Q: How can a nanobody hold a helical surface that puts acidic D23, E24 and E27 beside greasy I20 and L21? That is the problem on the copper chaperone CopZ from Nocardioides.

Target: MATTTHTWRVSGMHCTSCSILIDEAVEELDGVTSSTTSLKKKLTTVTLDPAVCEPDRVVDAIRDAGYEATPATEHDLTPTRRSWFRRRATS

Starting nanobody, numbered sequentially: DVQLVESGGGLVNPGGSLRLSCAASGRTDILGVMGWFRQAPGKEREFVVAIARRGRTLDAVSLEGRFTISRDNAKNTVYLQINSLRPEDTAVYYCASWRLKDARDLENEYDYAYWGQGTLVTVSS

A model of the two together, with the target as the first chain:
Amino acid sequence: MATTTHTWRVSGMHCTSCSILIDEAVEELDGVTSSTTSLKKKLTTVTLDPAVCEPDRVVDAIRDAGYEATPATEHDLTPTRRSWFRRRATS
Amino acid sequence: DVQLVESGGGLVNPGGSLRLSCAASGRTDILGVMGWFRQAPGKEREFVVAIARRGRTLDAVSLEGRFTISRDNAKNTVYLQINSLRPEDTAVYYCASWRLKDARDLENEYDYAYWGQGTLVTVSS
């Protein structure tokens, strides 16, 4: 079973409810193993099986939930020194 | 359709603890976010805490450290541990299941689709 990790910048998030609801919507997609949305960073990181779920399906789910998603930038993906303690998906 | 049944309420002394349960049945495959609300006598129903399918929680601003939510997805059951009970915690406690569409605020009772009948918690004085 091969999974890949994808990160999007998400706009329109204003509260913790938003981040929880985005993860709930994305995790309903077949082939998605996990979704983690950071309200502070405005990023959603998704682990999925690309044989089952195309990454564009994640964008559609976020949009259907009422938010906007764009591919993460190089700056968004650059880890800070704190992130190495948490085994973040930065690659 | 989902049926929610709360249990574990009762009469307790101040400083005591209770563990409430919310057992879900029916179409439990659609369960996502679950929440607890409470309604004290003469007051509006208010948000207590919510928990996502994978365990992330959102607590009401005023409930620091005394209310702990958890869930067991294999049993389709959500729990509310209430510690250090006070007379102001006297209320009917309701379990609710999140509505899938047109809902954006986990603290808004009208954004939840399915509700239990409630379980009464009475904290004596």
């Amino acid at each position: 079973m091969a999974t890949t990790t994808h990160t999007w910048r998400v706009s329109g998030m204003h509260c913790t409810s938003c981040s929880i609801l985005i993860d709930e919507a994305v995790e309903e997609l077949d082939g998605v193993t996990s979704s983690t949305t950071s309200l502070k960073k405005k990023l959603t990181t998704v682990t999925l099986d690309p044989a089952v779920c195309e990454p564009d399906r994640v964008v559609d789910a976020i949009r259907d939930a009422g938010y906007e998603a764009t591919p993460a930038t190089e700056h968004d993906l650059t880890p800070t020194r704190r992130s190495w303690f948490r085994r973040r998906a930065t690659s | 359709d989902v049926q929610l049944v709360e249990s574990g309420g009762g009469l307790v002394n101040p400083g005591g603890s209770l563990r409430l349960s919310c057992a879900a049945s029916g179409r439990t495959d659609i369960l996502g976010v679950m929440g607890w609300f409470r309604q004290a006598p003469g007051k509006e129903r208010e948000f207590v805490v919510a928990i996502a399918r994978r365990g992330r929680t959102l607590d009401a601003v005023s409930l620091e450290g005394r209310f702990t939510i958890s869930r067991d997805n294999a049993k389709n059951t959500v729990y509310l541990q209430i510690n250090s009970l006070r007379p102001e915690d006297t209320a009917v406690y309701y379990c609710a299941s999140w509505r899938l569409k047109d809902a954006r605020d986990l603290e808004n009772e009208y954004d939840y689709a399915y509700w239990g009948q409630g379980t009464l918690v009475t904290v004596s004085s």

A: Charges need partners, and hydrocarbon needs cover from water. All structures and binding effects here are computed, not measured.

Q: In the binder's CDR2, R53 makes a backbone hydrogen bond to target E24, and R54 rests against target E27. Does R53->Y/R54->K make binding less effective?

A: No, it is predicted to be equally effective, so the start remains the running best. Y53 only grazes E24, but K54 keeps the E27 contact and binder R56 gains a hydrogen bond to the target's S35 backbone, perhaps compensating.

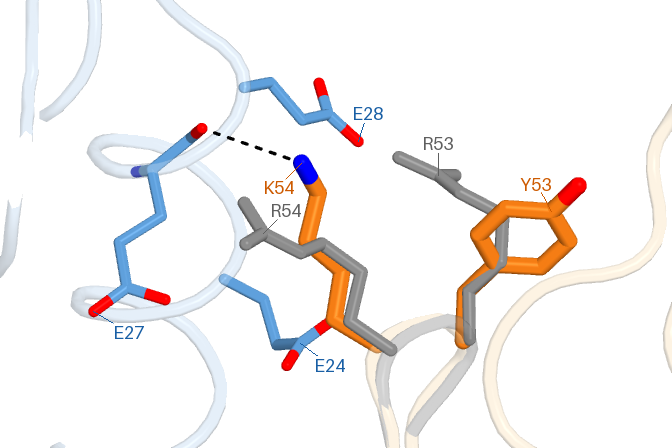
R53->Y/R54->K by target E24, E27 and E28, with the old binder overlaid on the new pose; old side chains are gray, new ones orange and target residues blue. Throughout, dashed lines are the polar contacts of just the one model drawn; the text goes by what most predictions agree on, which may be fewer bonds.

Q: R56 salt-bridges target D23, hydrogen-bonds to S19 and lies against I20; A103 in CDR3 brushes target L21. Is R56->W/A103->V tighter or looser?

A: Far looser, by prediction, with no reliable pose. Tryptophan cannot supply arginine's charge pairing, a plausible cause.

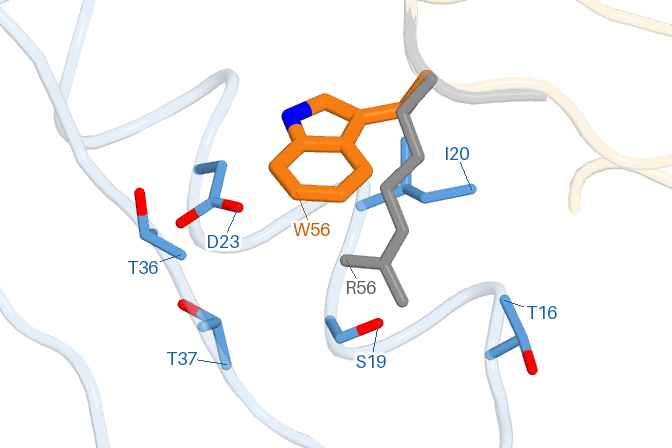
R56->W overlaid on the earlier pose, near target S19, I20 and D23.

Q: R104 leans on target G66, while L106 covers target S17, I20 and L21 and bonds to S17 through its backbone. Should I expect a boost from R56->F/R104->L/L106->Q?

A: No, expect a steep decline, and no dependable pose. Losing R56's charge and putting a polar amide on the greasy patch could both hurt.

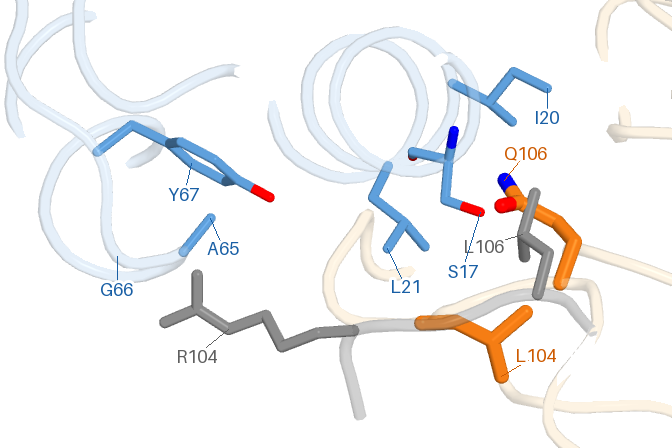
R104->L/L106->Q overlaid on the earlier pose, near target S17, I20, L21 and G66.

Q: V33 in CDR1 grazes target E24, and L100 has no steady contact. What is the expected effect of V33->A/L100->R/R104->E?

A: It is expected to diminish binding, and the pose is uncertain. An added acid may suit this acidic target poorly.

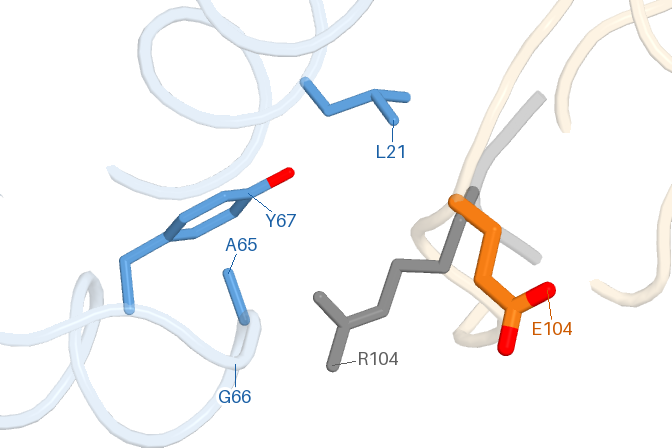
R104->E near target L21, G66 and Y67.

Q: D102 and D111 in CDR3 have no steady target contact. Could R53->K/D102->G/D111->E cost some grip?

A: No, the predicted grip tightens, making this the running best. K53 only skims target E24, G102 and E111 make no steady contact, and R56 gains the target S35 backbone bond. The contacts hardly explain it; shedding a negative charge may help.

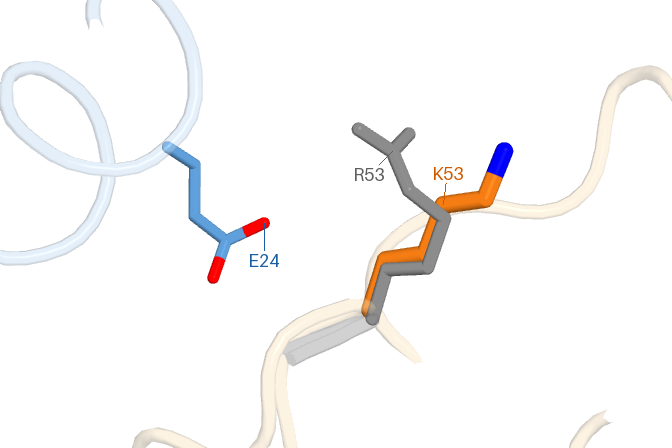
R53->K by target E24, with the old binder overlaid on the new pose.

Q: D29 in CDR1 lacks steady contact, and L58 in CDR2 sits against target T16. Should D29->S/L58->V go into affinity maturation?

A: No; it is predicted to undermine binding badly, leaving no trustworthy pose. Shorter, branched valine may fit less well, though D29 could matter indirectly.

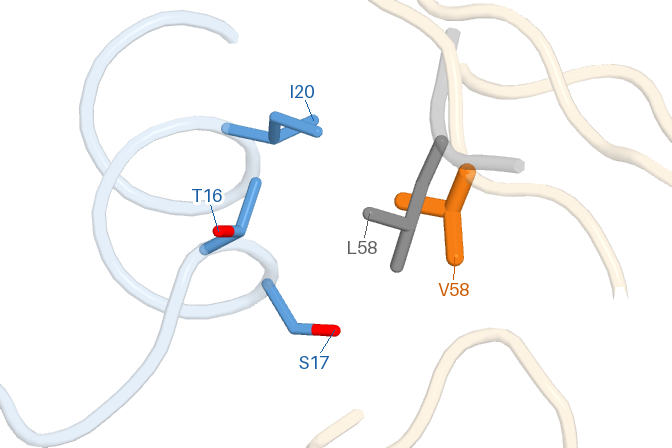
L58->V near target T16, S17 and I20.

Q: In the running best, R104 also hydrogen-bonds to the target's G66 backbone. Does L58->V/R104->A make binding less effective?

A: Yes, less effective in the model. V58 touches target T16 and I20, and A104's backbone bonds to S17, but the G66 bond goes and binder W98 leaves target L21. Those losses may outweigh the gains.

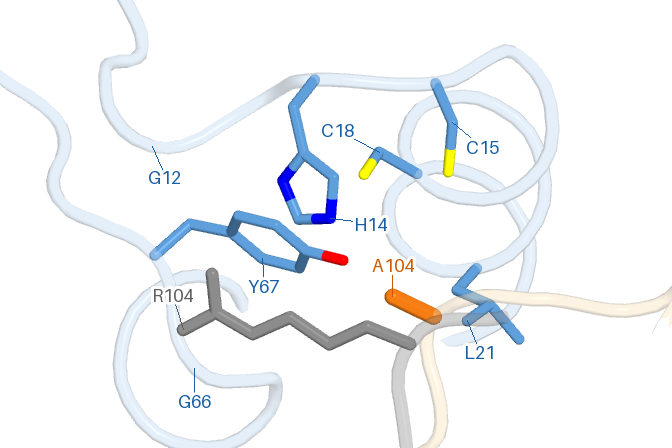
R104->A near target C15, L21, G66 and Y67.

Q: L31 in CDR1 has no steady contact. Is L31->I/L58->V/R104->A tighter or looser?

A: Looser, as modelled. I31 stays unengaged, V58 meets target I20 instead of T16, and A104 makes only glancing contacts. Binder A103 gains target A65 and Y67, but L106 loses I20. Either recurring replacement could be responsible.

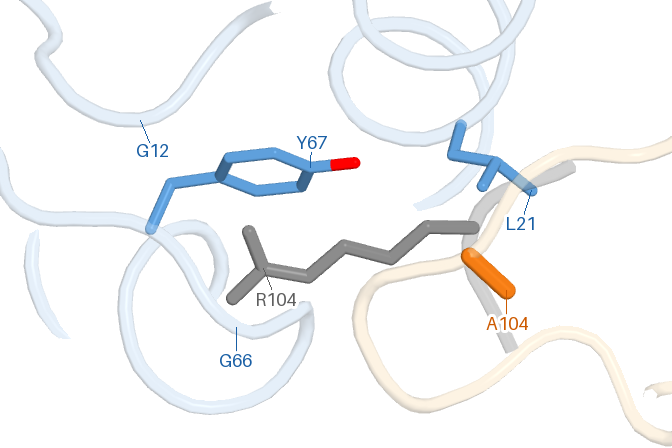
R104->A beside target G12, L21, G66 and Y67.

Q: W98 in CDR3 lies against target L21, and R104 holds G66. Should I expect a boost from W98->R/R104->A?

A: Yes, a large boost is predicted, and this becomes the running best. R98 has no steady contact, A104 merely brushes the target, and L106 loses target I20, yet R56 and L100 both gain target E24. Removing bulk may let the loops settle differently. R104->A fared worse alongside L58->V, but neither replacement here is isolated.

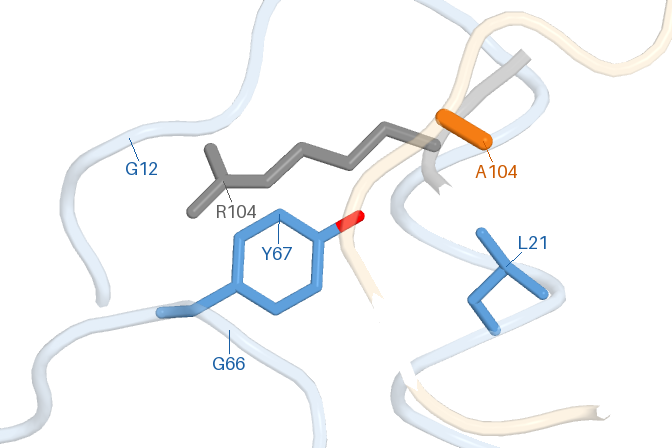
R104->A with target G12, L21, G66 and Y67.

Q: R54 now salt-bridges target E27 and contacts E24; A104 and D105 graze target C15 and S17. What is the expected effect of R54->K/A104->V/D105->N?

A: Binding is expected to diminish. K54 trades the salt bridge for a bond to E27's backbone, while V104 and N105 stay marginal. Binder L100 and A103 gain target L21, but L58, K101 and G102 lose their contacts, suggesting a less favorable seating.

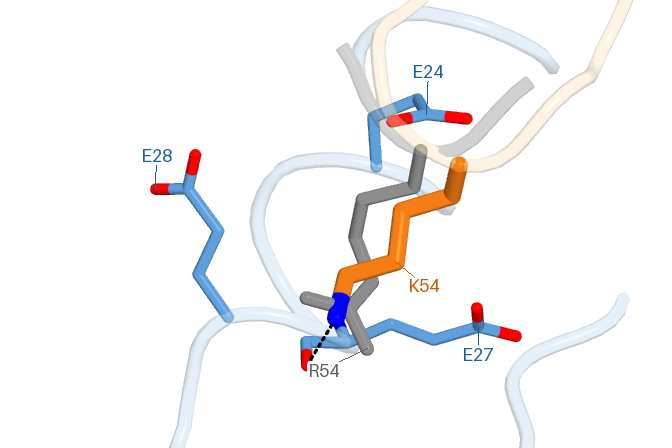
R54->K near target E24, E27 and E28.

Q: L100 rests on target E24 and E28; A103 touches target Y67 and bonds to A65, backbone to backbone. Could L100->Y/A103->R cost some grip?

A: Yes, the computed grip loosens. R103 adds target G12 and G66, but Y100 has no steady contact, and binder K101 and G102 release target D64 and A65. The larger side chains may displace the loop.

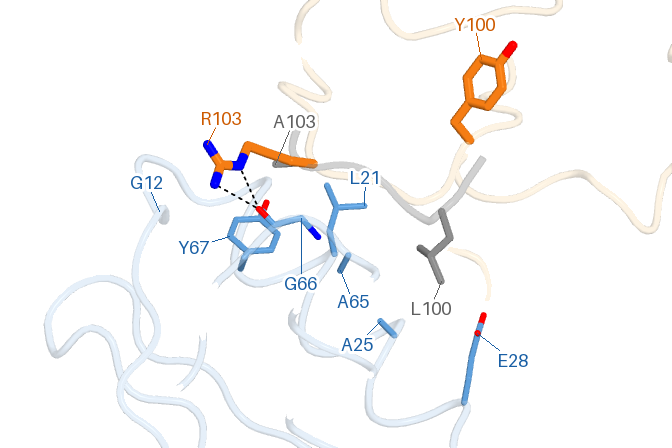
L100->Y/A103->R near target G12, E28, A65, G66 and Y67.

Q: R56 now salt-bridges target D23, E24 and E27. K53 bonds through its backbone to target E24, and G102 to A65. Should K53->R/R56->K/G102->K go into maturation?

A: No; predicted binding falls sharply, without a credible pose. Lysine keeps the charge but probably cannot span the acids as arginine's broad tip does. Replacing glycine may also contribute.

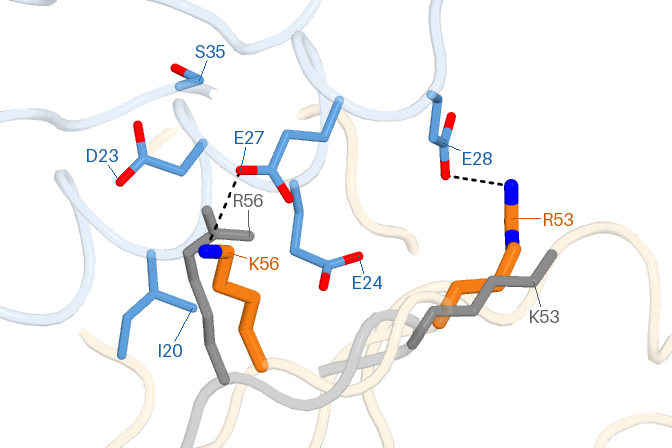
K53->R/R56->K near target D23, E24, E27 and S35.

Q: A103 holds target A65 and Y67, and E107 brushes target S17. Does A103->F/E107->D make binding less effective?

A: Yes, it is predicted to be less effective. F103 only grazes target L21, and D107 has no steady contact. Despite new contacts from binder L100 and A104, the backbone bonds to A65 vanish, as does L106's to S17. The ring may not fit there.

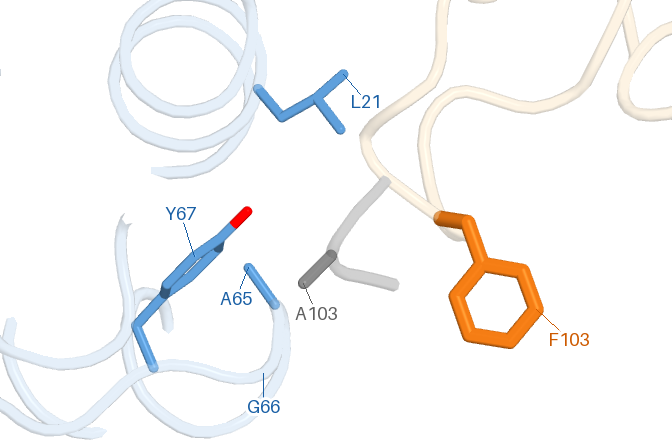
A103->F near target L21, A65 and Y67.

Q: V33 skims target L21, K53 bonds to E24, and K101 leans on target D64. Is V33->P/K53->R/K101->G tighter or looser?

A: Much looser, the model says. P33 and R53 keep the old contacts, but G101 loses D64, and E24 loses both R56's salt bridge and L100's packing. Proline and glycine may alter the loop shapes.

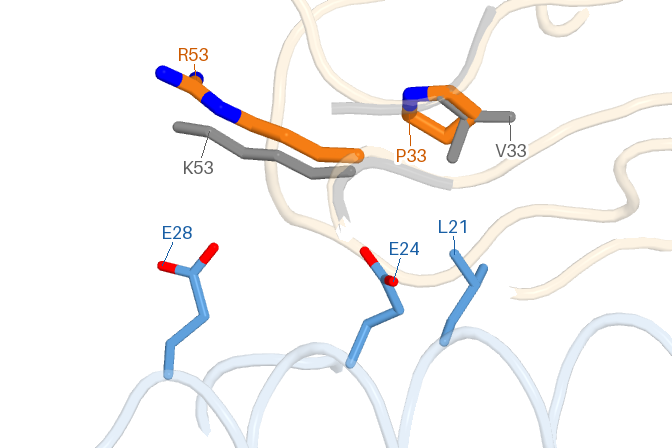
V33->P/K53->R near target L21, E24 and E28.

Q: G102 bonds to target A65, and L106 covers target S17 and L21. Should I expect a boost from G102->D/L106->Q?

A: No, expect a severe decline, with no convincing pose. This restores an acid that the running best had shed and makes L21's cover polar; either could hurt.

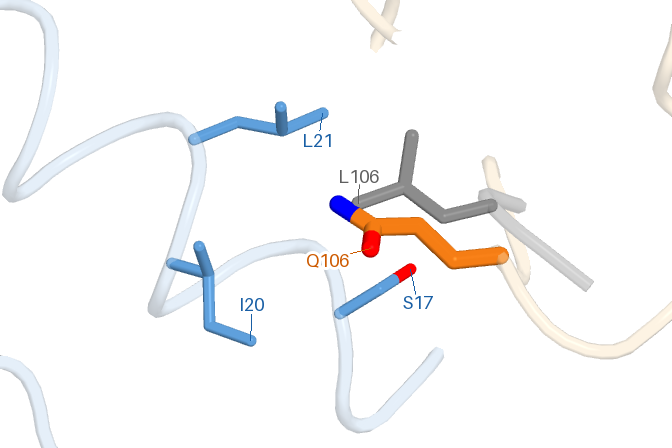
L106->Q near target S17, I20 and L21.

Q: T57 in CDR2 grazes target I20. What is the expected effect of T57->S/G102->A?

A: Greatly diminished binding is expected. S57 still grazes I20, but A102 and A103 both lose their bonds to target A65, although L100 and L106 gain hydrophobic contacts. The loop may need a backbone shape that favors glycine.

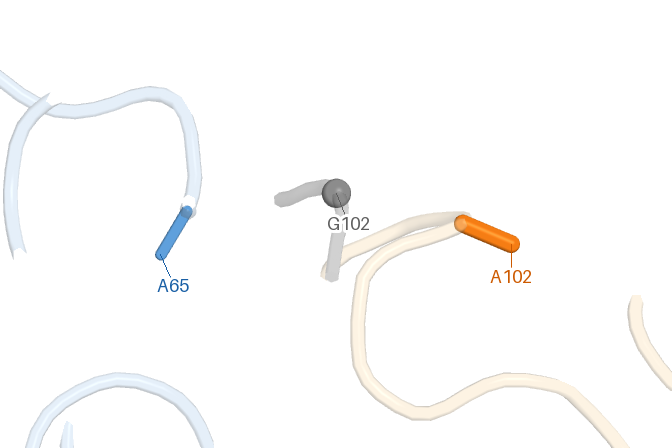
G102->A beside target A65.

Q: R54 pairs with target E27, L58 touches T16, and D105 brushes C15 and S17. Could R54->E/L58->I/D105->E cost some grip?

A: Yes, the predicted grip loosens drastically, and no pose is reliable. Repulsion between binder E54 and the target's acids is a likely contributor.

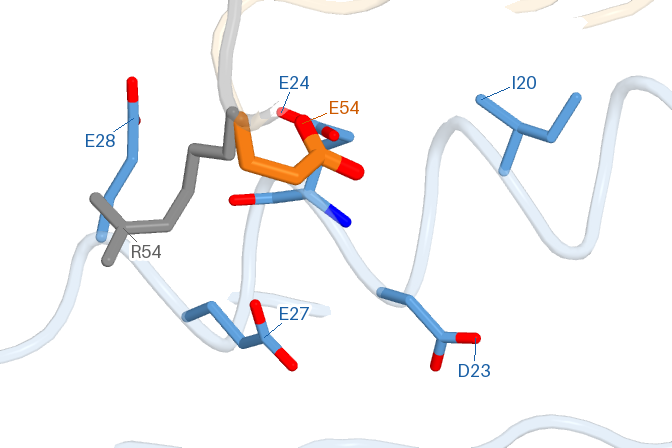
R54->E overlaid on the earlier pose, near target D23, E24, E27 and E28.

Q: K53 and R54 both make backbone bonds to target E24. Should K53->F/R54->H go into maturation?

A: No; it is predicted to undermine binding. Both bonds survive and H54 also touches target E28, but the E27 salt bridge disappears, probably because histidine is mostly neutral.

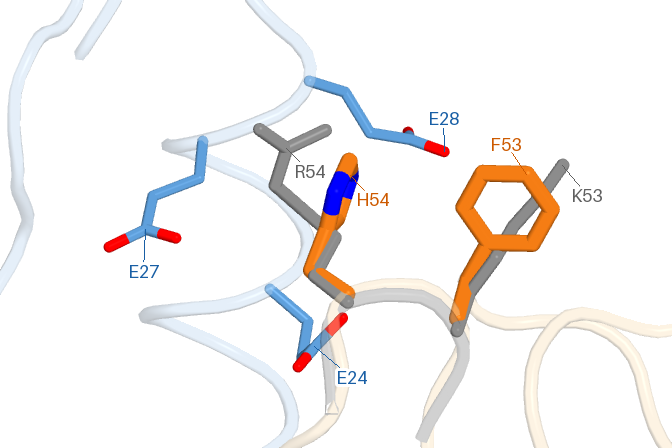
K53->F/R54->H near target E24, E27 and E28.

Q: K53 and L100 contact target E24, and G102 holds A65. Does K53->R/L100->R/G102->E make binding less effective?

A: Yes, far less effective by prediction. R53 keeps its bond and R100 salt-bridges target E28, but E102 only skims A65, R56 loses some hold on E24, and K101 leaves target D64. A new charge pair apparently cannot offset those losses.

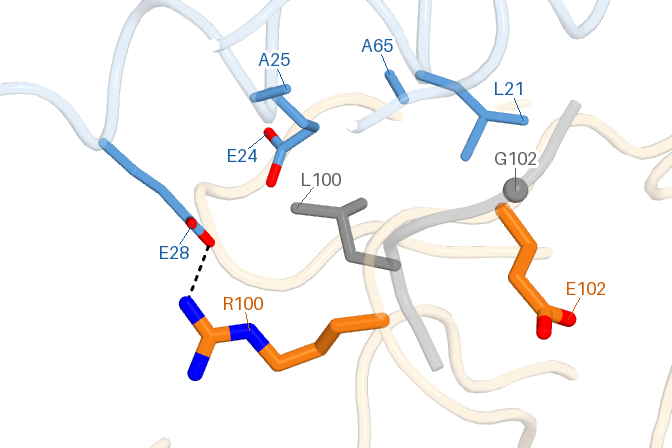
L100->R/G102->E near target L21, E24, E28 and A65.

Q: Which candidate is best overall?

A: The one carrying R53->K/W98->R/D102->G/R104->A/D111->E. Its predicted binding is far better than the start's, with moderate confidence in the interface.

Final sequence: DVQLVESGGGLVNPGGSLRLSCAASGRTDILGVMGWFRQAPGKEREFVVAIAKRGRTLDAVSLEGRFTISRDNAKNTVYLQINSLRPEDTAVYYCASRRLKGAADLENEYEYAYWGQGTLVTVSS

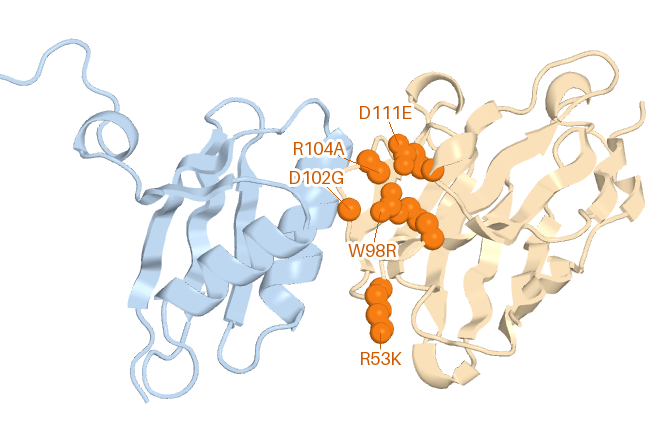
The final complex, target pale blue and binder pale orange, with side chains that differ from the start as orange spheres.

Q: What does this target want from a binder?

A: The predictions favor arginines at binder positions 54 and 56, facing target D23, E24 and E27, with position 53 contributing through its backbone. They favor leucines at 58 against target T16, at 100 against E24 and E28, and at 106 over S17 and L21. In CDR3, K101 meets target D64, while small G102 and A103 let the backbone bond to A65. R98 and A104 are favored as a pair, despite little direct contact.

The predictions disfavor replacing R56, putting an acid at 54, adding a side chain at 102 or bulk at 103, and making 106 polar. Every candidate combines replacements, so each single-position preference remains an inference.